# Shaping a minibinder against a DUF2520 domain protein

A surface that mixes greasy side chains, charges and exposed backbone poses an awkward chemical problem. A binder gains by covering the nonpolar parts, but it pays for each polar group that it strips of water and leaves without a partner. The target here, a bacterial DUF2520 domain-containing protein, presented such a surface across a helix, strands and loops. All structures and binding outcomes below were predicted by computer, not measured.

Target sequence, possibly one domain of the protein: MRTGPLHIAIVGKGNLGTHLFNGLLDAHAPYFIGRDLQLHSPTDVVLVCVPDDQTASVCQSLPQDALVAHTAGALPLQNDARRGVFYPLYSFTKEASLNWGEVPILLEARTKEDETLLREIALCLTKNVFHVPYEKREKLHAAAVMVNNFTNHLYTLAYEHAAEHDLPVEILHAIMRQGPDKAIKLGPKKSQTGPAVRYDAPTLAKHLDSIKDPEVQQLYRLLSGSIQKHHPKDEL

Starting binder, 80 residues: MTKEKIREVGDEVFEDLKKRLGDKYDILKEIQKEVYAILESLDEKSDSFYNDFLMDSARVFHKYGMPDQFLELYRALKKN

Predicted structure:
């Protein structure tokens, strides 16, 4: 049973490290350490918030008997007895308005005891705390790429289509905001709309005719077909 | 938050700490010296002034093995 604040060394004064320092101050004792990686006594946990290409070397340079967790979504649990992962799935900026309560934190450690320590820290920030080992975190990353990166690329293609036809892109903003909330509330399958789910072949043909780039045409066809496959036509 | 207010709160906190933790008097004197040097070195007009003060001061308290006493300073400042 943990009593009193945990003493938490933070490596890396970037956006994430600064947000962690500020978010942990009310319940724990965070402090930054410099490039010499000198820990002060007592220290219960080290959070490594440096760029991905520096993370392994920093973790390797820290004491093997200290609990050291990196914050990099793409990197595996590091080699040593007391290593962990403390990964907030969020894009951190210097701008103020951070609601930690919306941020999921994904945890992994070599022992249950060390993961419990990381969990205590995470629960100070958010109730959205999950055990997600590296192999599952990789699969989650693919889903996150679809949710975030591919969706943003579809916005780019939609903006280019609108611009090509002399339409102001601002017309799209309301449905861009509405879509994610509706998908979260109802589930994306239940909230699916548009000509593909309705099997509206005339509308699909009109849209395809207005798309000049063959690659974008093919994406439109593939997505329409995938929607239809997930929504088989029910006729009576 | 101003340098003047931080020093006012800090003076009260460090005085209380020195009375309660008399065997740490010399260490607390060194901490106070370093914390006030940080305060004087920072640009009060900077948007990050207060946050920089907190981060640098936390490091000083931890360096001297007194992290819990930094939390006492932080909580006193937060009330003001």

The binder met the target with its third and fourth helices. Helix 3 lay across target Phe21 and Phe32, while helix 4 ran past target His7, Leu25 and Asp26. Every replacement was made in the binder, and each trial was built on and compared with the best design so far.

## Trial 1: valine in place of Met55, isoleucine in place of Phe70, glutamine in place of Tyr74

Met55, in helix 3, rested against target Lys13, Phe21 and Phe32. In helix 4, Phe70 and Tyr74 covered target Leu25, and the tyrosine hydrogen-bonded to target Asp26.

The predicted loss was large, and the binder could not be placed reliably. Smaller side chains probably covered the hydrophobic surface poorly, though no single replacement could be blamed.

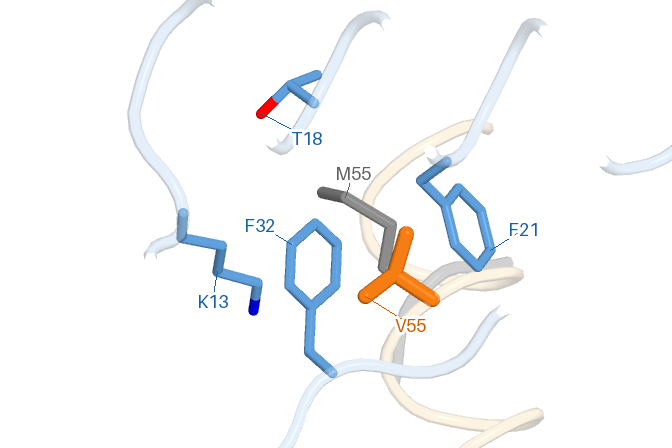
Valine (orange) in place of Met55 (gray), overlaid on the earlier pose, with target Lys13, Phe21 and Phe32 (blue). Here and below, any dashes link polar atoms that lie close in one sampled model; the text counts only contacts that most of the models share.

## Trial 2: isoleucine in place of Asn51, valines in place of Arg59 and Arg75

Asn51 hydrogen-bonded to target Asn22. Arg59, also in helix 3, grazed target Phe32 through Gly34, and Arg75 in helix 4 brushed target Asp26.

The variant ranked lower, with an uncertain position on the target. Isoleucine's side chain cannot hydrogen-bond, but removing the positive charges may also have mattered.

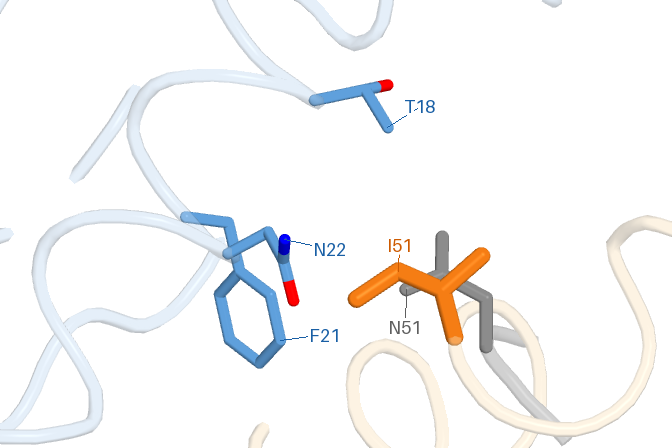
Isoleucine in place of Asn51, with target Thr18, Phe21 and Asn22.

## Trial 3: glutamine in place of His62

His62, in helix 3, nestled among target Ala29, Tyr31 and His40.

Computed binding went down, and no dependable arrangement emerged. Glutamine can mimic some of histidine's hydrogen bonding, so the missing feature was probably the flat, rigid ring.

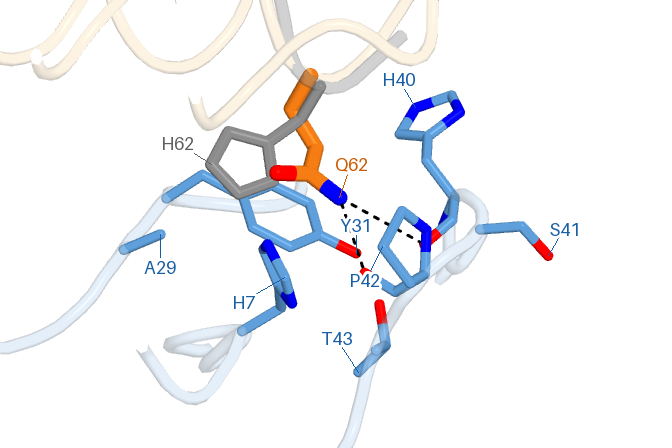
Glutamine in place of His62, with target Ala29, Tyr31 and His40.

## Trial 4: glutamine in place of His62, glutamate in place of Gln69, lysine in place of Arg75

His62 lay against target Ala29, Tyr31 and His40. In helix 4, Gln69 had no lasting partner and Arg75 only skimmed target Asp26.

The predicted effect was strongly negative, leaving the new contacts unclear. Since the drop exceeded that for glutamine alone, the helix 4 replacements may have added a cost.

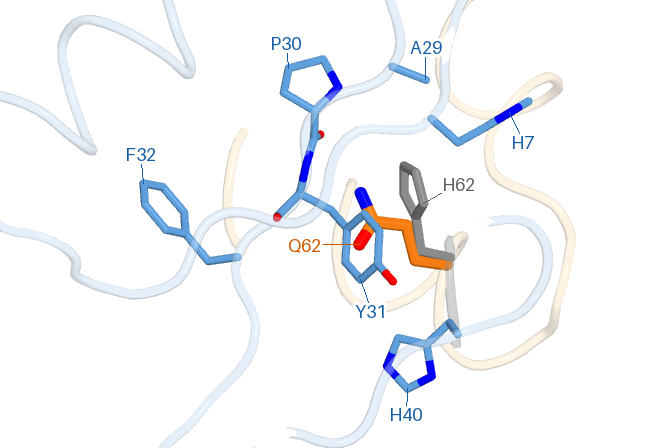
Glutamine in place of His62, overlaid on the earlier pose beside target Ala29, Tyr31 and His40.

## Trial 5: tyrosine in place of Pro67

Pro67 sat early in helix 4, against target His7 and Pro42.

This design ranked far lower and had no trustworthy placement. Proline is compact and suits the start of a helix, so a bulky aromatic ring may have crowded the target or altered the local backbone.

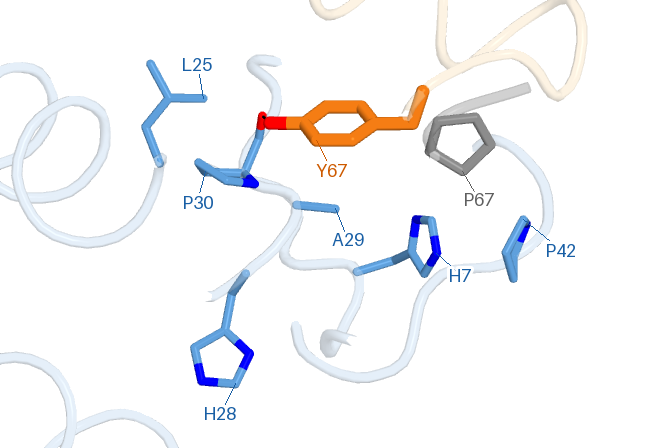
Tyrosine in place of Pro67, with target His7, Ala29 and Pro42.

## Trial 6: leucines in place of Met55 and Pro67, phenylalanine in place of Leu71

Met55 touched target Lys13, Phe21 and Phe32, and Pro67 met target His7 and Pro42. Leu71, in helix 4, leaned on target Pro5 and Ala29.

The variant was expected to be a much weaker binder, and its contacts were unresolved. All these positions stayed nonpolar, suggesting that shape mattered as well as greasiness.

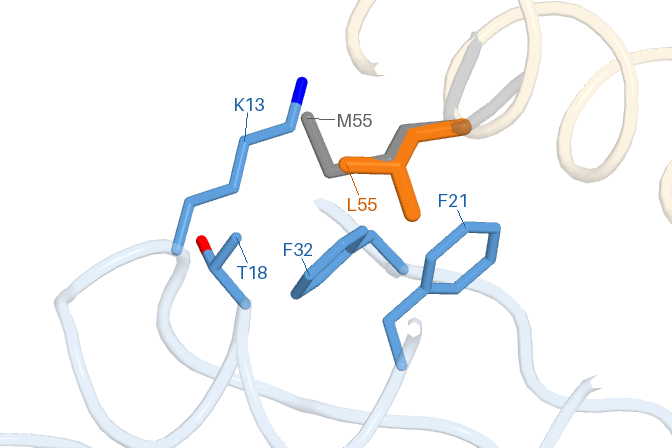
Leucine in place of Met55, overlaid on the earlier pose beside target Lys13, Phe21 and Phe32.

## Trial 7: lysine in place of Tyr74

Tyr74 lay on target Leu25 and hydrogen-bonded to target Asp26.

Computed binding fell sharply, with no reliable geometry to inspect. Lysine could in principle pair with the aspartate, but it probably could not replace tyrosine's combination of a broad ring and a polar tip.

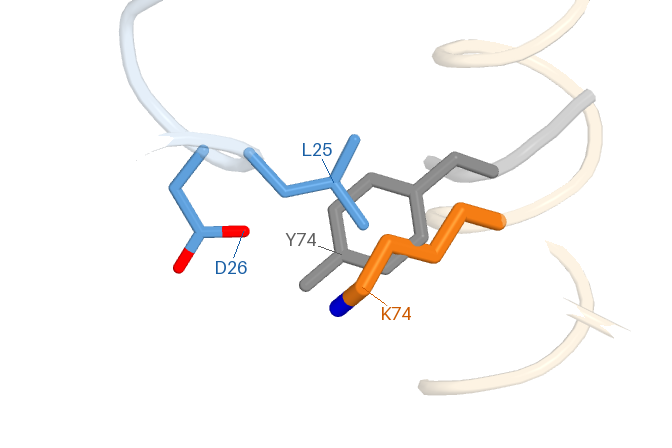
Lysine in place of Tyr74, with target Leu25 and Asp26.

## Trial 8: arginine in place of Leu71

In the starting design, still the best design so far, Leu71 made nonpolar contact with target Pro5 and Ala29.

The predicted effect was positive. Arg71 kept the contact with target Pro5 and hydrogen-bonded to the backbone of target Asp26 and His28. Arginine offers a nonpolar stem ending in hydrogen-bond donors, well suited to exposed carbonyl oxygens. These bonds apparently outweighed the loss of one between binder Asp68 and target His7. Arg71 was carried forward.

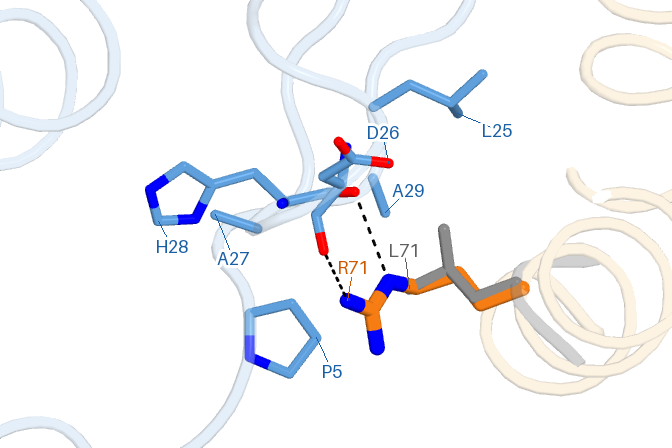
Arginine in place of Leu71, with target Pro5, Asp26 and His28.

## Trial 9: alanine in place of Asp47, arginine in place of Lys63, leucine in place of Gln69

Lys63, in helix 3, rested on target His40. Neither the loop residue Asp47 nor Gln69 touched the target consistently.

A large predicted loss followed, and the binding geometry became uncertain. Arginine's wider tip may have fitted poorly, but the contacts did not explain so large a drop.

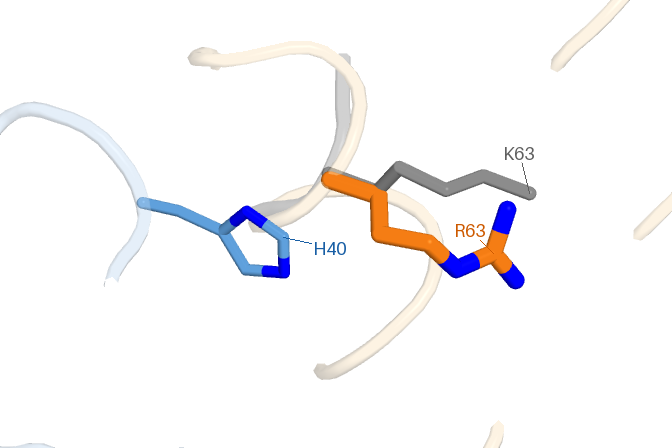
Arginine in place of Lys63, overlaid on the earlier pose beside target His40.

## Trial 10: glutamine in place of His62

With Arg71 now in the binder, His62 still touched target Ala29, Tyr31 and His40.

The variant ranked far lower and could not be positioned with confidence. The added hydrogen bonds from helix 4 apparently did not make the histidine ring dispensable.

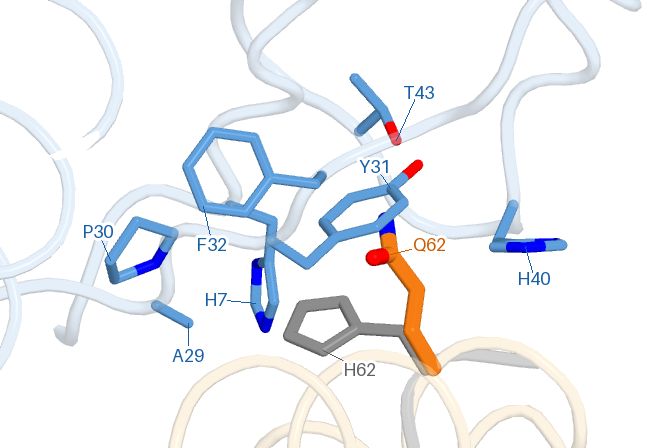
Glutamine in place of His62, overlaid on the earlier pose near target Ala29, Tyr31 and His40.

## Trial 11: asparagine in place of Lys63, aspartate in place of Arg71

Lys63 contacted target His40, while Arg71 touched target Pro5 and bonded to the backbone of target Asp26 and His28.

Computed binding went down steeply, and the new contacts could not be assigned. Aspartate cannot donate those hydrogen bonds and might repel target Asp26, although its effect was not separated from the asparagine's.

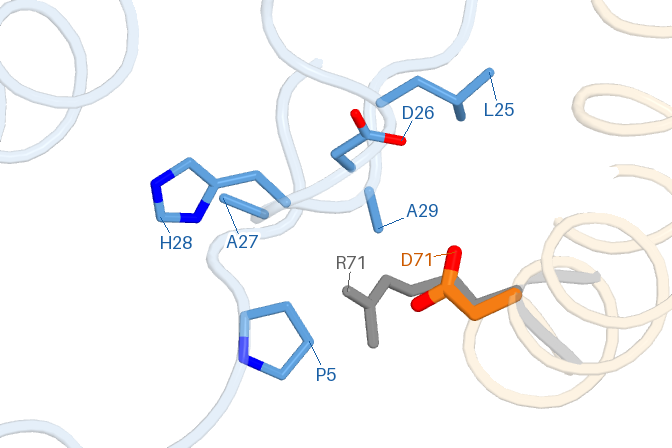
Aspartate in place of Arg71, overlaid on the earlier pose beside target Pro5, Asp26 and His28.

## Trial 12: isoleucine in place of Ala58, glutamine in place of His62

Ala58, in helix 3, set its methyl group against target Phe21. One turn along, His62 met target Ala29, Tyr31 and His40.

The pair brought a large predicted loss and no settled complex. Isoleucine may have been too bulky, but glutamine alone had already been very costly, so little could be learned about position 58.

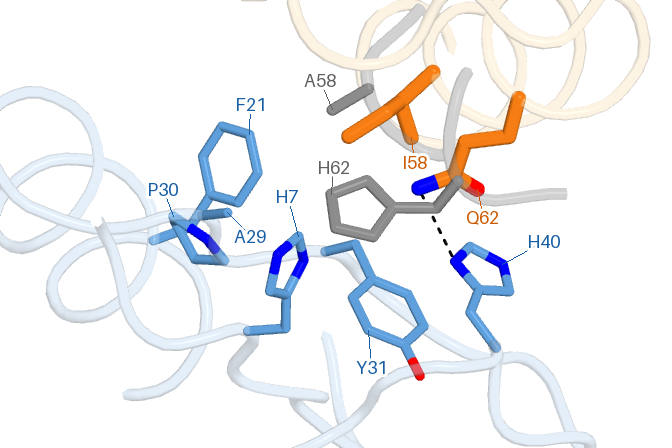
Isoleucine in place of Ala58 and glutamine in place of His62, with target Phe21, Tyr31 and His40.

## Trial 13: tyrosine in place of Pro67

In the best design so far, Pro67 lay against target His7.

The result was expected to be a far weaker binder, and its placement was doubtful. Seeing this both with and without binder Arg71 strengthened the inference that tyrosine fitted this corner poorly.

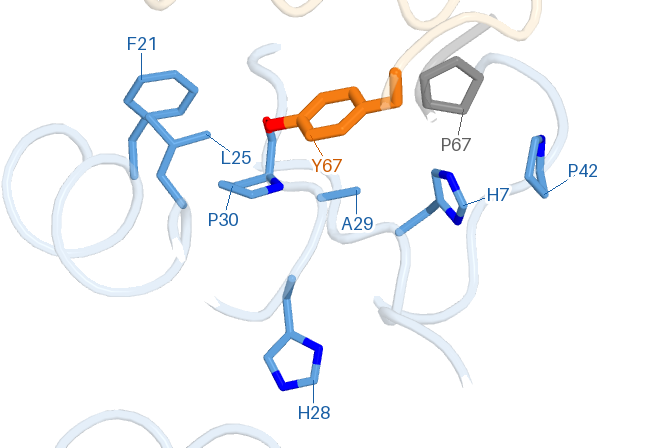
Tyrosine in place of Pro67, with target His7, Pro30 and Pro42.

## Trial 14: tryptophan in place of Asp56, histidine in place of Lys78

Both old residues formed salt bridges: Asp56 in helix 3 with target Lys13, and Lys78 in helix 4 with target Asp26.

The predicted effect was strongly negative, with no credible arrangement to examine. Neutral tryptophan and mostly neutral histidine probably forfeited the charge pairing, though their separate costs remained unknown.

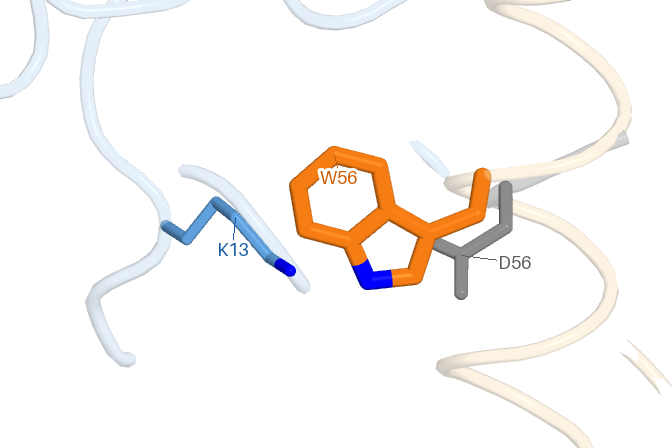
Tryptophan in place of Asp56, with target Lys13.

## Trial 15: lysine in place of Arg59, histidine in place of Lys63, asparagine in place of Tyr74

Arg59 brushed target Phe32 through Gly34, and Lys63 touched target His40. Tyr74 covered target Leu25 and Asp26, hydrogen-bonding to the latter.

This combination ranked lower. Lys59 still grazed target Phe32, and His63 lay against target His40. Asn74 reached target Leu25 but no longer engaged Asp26, making its shorter reach a plausible, unproven cause.

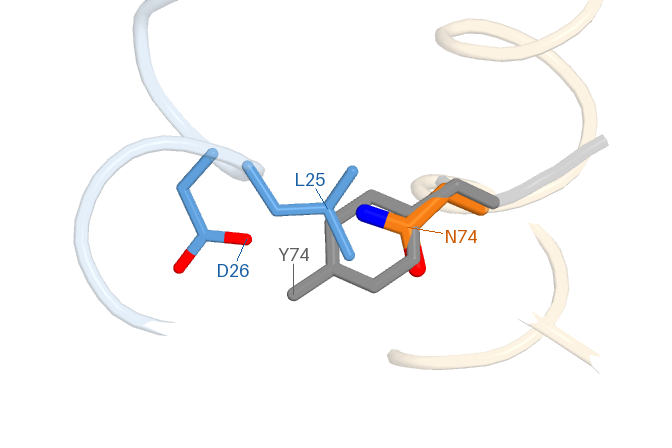
Asparagine in place of Tyr74, with target Leu25 and Asp26.

## Trial 16: serine in place of Asn51, phenylalanine in place of Arg59

Asn51 hydrogen-bonded to target Asn22, while Arg59 made only glancing contact with target Phe32 through Gly34.

Computed binding went up, and both replacements were kept. Ser51 lost the hydrogen bond and just reached target Thr18 and Asn22, while Phe59 skimmed target Tyr31, Phe32 and His40. Binder Met55 gained contact with target Thr18. Helix 3 may have settled differently, but these contacts did not clearly explain the gain.

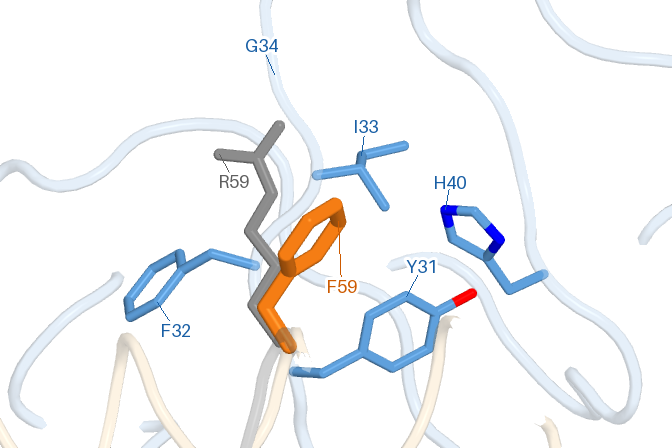
Phenylalanine in place of Arg59, with target Tyr31, Phe32 and His40.

## Trial 17: tyrosine in place of Ser51, tryptophan in place of Leu54, leucine in place of His62

Along helix 3, Ser51 brushed target Thr18 and Asn22, Leu54 rested on target Phe21, and His62 now met target His7, Ala29 and Tyr31.

The design ranked far lower, its interface unresolved. The large new rings may have crowded the target's helix, although losing the histidine could have been enough.

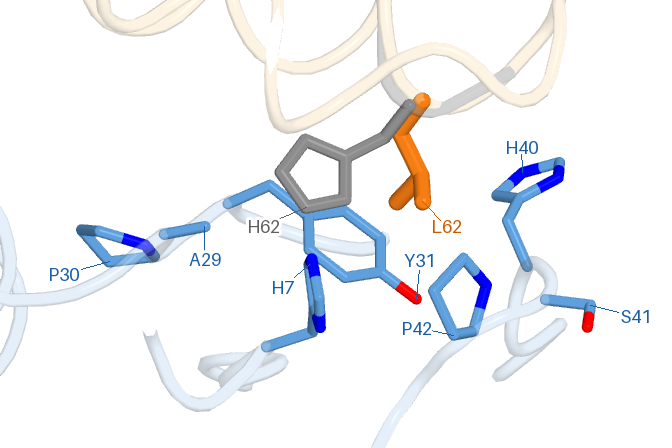
Leucine in place of His62, overlaid on the earlier pose beside target His7, Ala29 and Tyr31.

## Trial 18: leucine in place of Ile38, asparagine in place of Ser51, serine in place of Phe59

Ile38, in helix 2, had no persistent target contact. Ser51 lightly touched target Thr18 and Asn22, and Phe59 grazed target Tyr31, Phe32 and His40.

Together the replacements gave a predicted gain, and all were kept. Asn51 restored the hydrogen bond to target Asn22, Ser59 bonded to the backbone of target Phe32, and Leu38 found no steady partner. Exchanging glancing contacts for hydrogen bonds probably helped, though no replacement was tested alone.

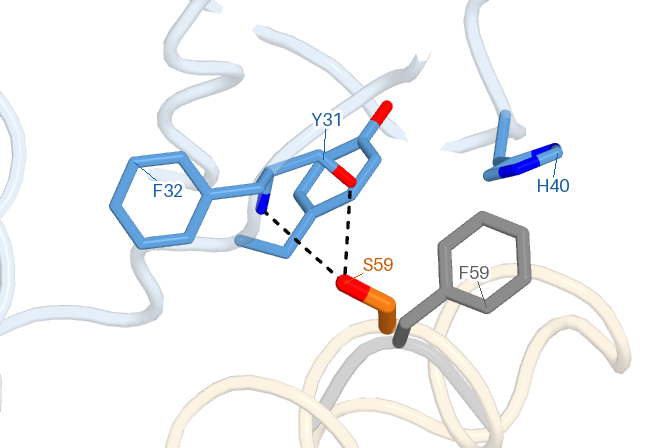
Serine in place of Phe59, with target Tyr31, Phe32 and His40.

## The resulting design

The best design overall came from trial 18. It ranked far higher than the start and had a confidently predicted interface. It carried leucine in place of Ile38, serine in place of Arg59 and arginine in place of Leu71, with the arginine now also bonding to the backbone of target Leu25.

Final sequence: MTKEKIREVGDEVFEDLKKRLGDKYDILKEIQKEVYALLESLDEKSDSFYNDFLMDSASVFHKYGMPDQFRELYRALKKN

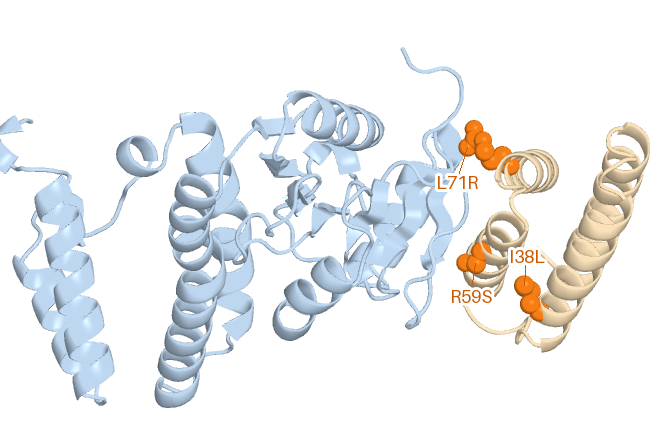
The final complex, with the target pale blue, the binder pale orange and side chains that differ from the start as orange spheres.

## What this target wants from a binder

On helix 3, the predictions favored nonpolar Leu54, Met55 and Ala58 over target Phe21, and a histidine ring at position 62 against target Ala29 and Tyr31. On helix 4, they favored compact Pro67 beside target His7, and Tyr74 spanning target Leu25 and Asp26.

Around this packing, they favored hydrogen bonds to the target's backbone, most clearly from long Arg71 and more tentatively from small Ser59. Binder Asp56 and Lys78 supplied opposite charges for target Lys13 and Asp26, and binder Lys63 lay against target His40. The bond from Asn51 to target Asn22 appeared compatible with a good fit but not essential.

The predictions argued against glutamine at binder position 62, tyrosine at 67 and lysine at 74, each tested alone. With less certainty, because the replacements came in groups, they also disfavored branched side chains at 55, an acid at 71 and removal of the salt bridges.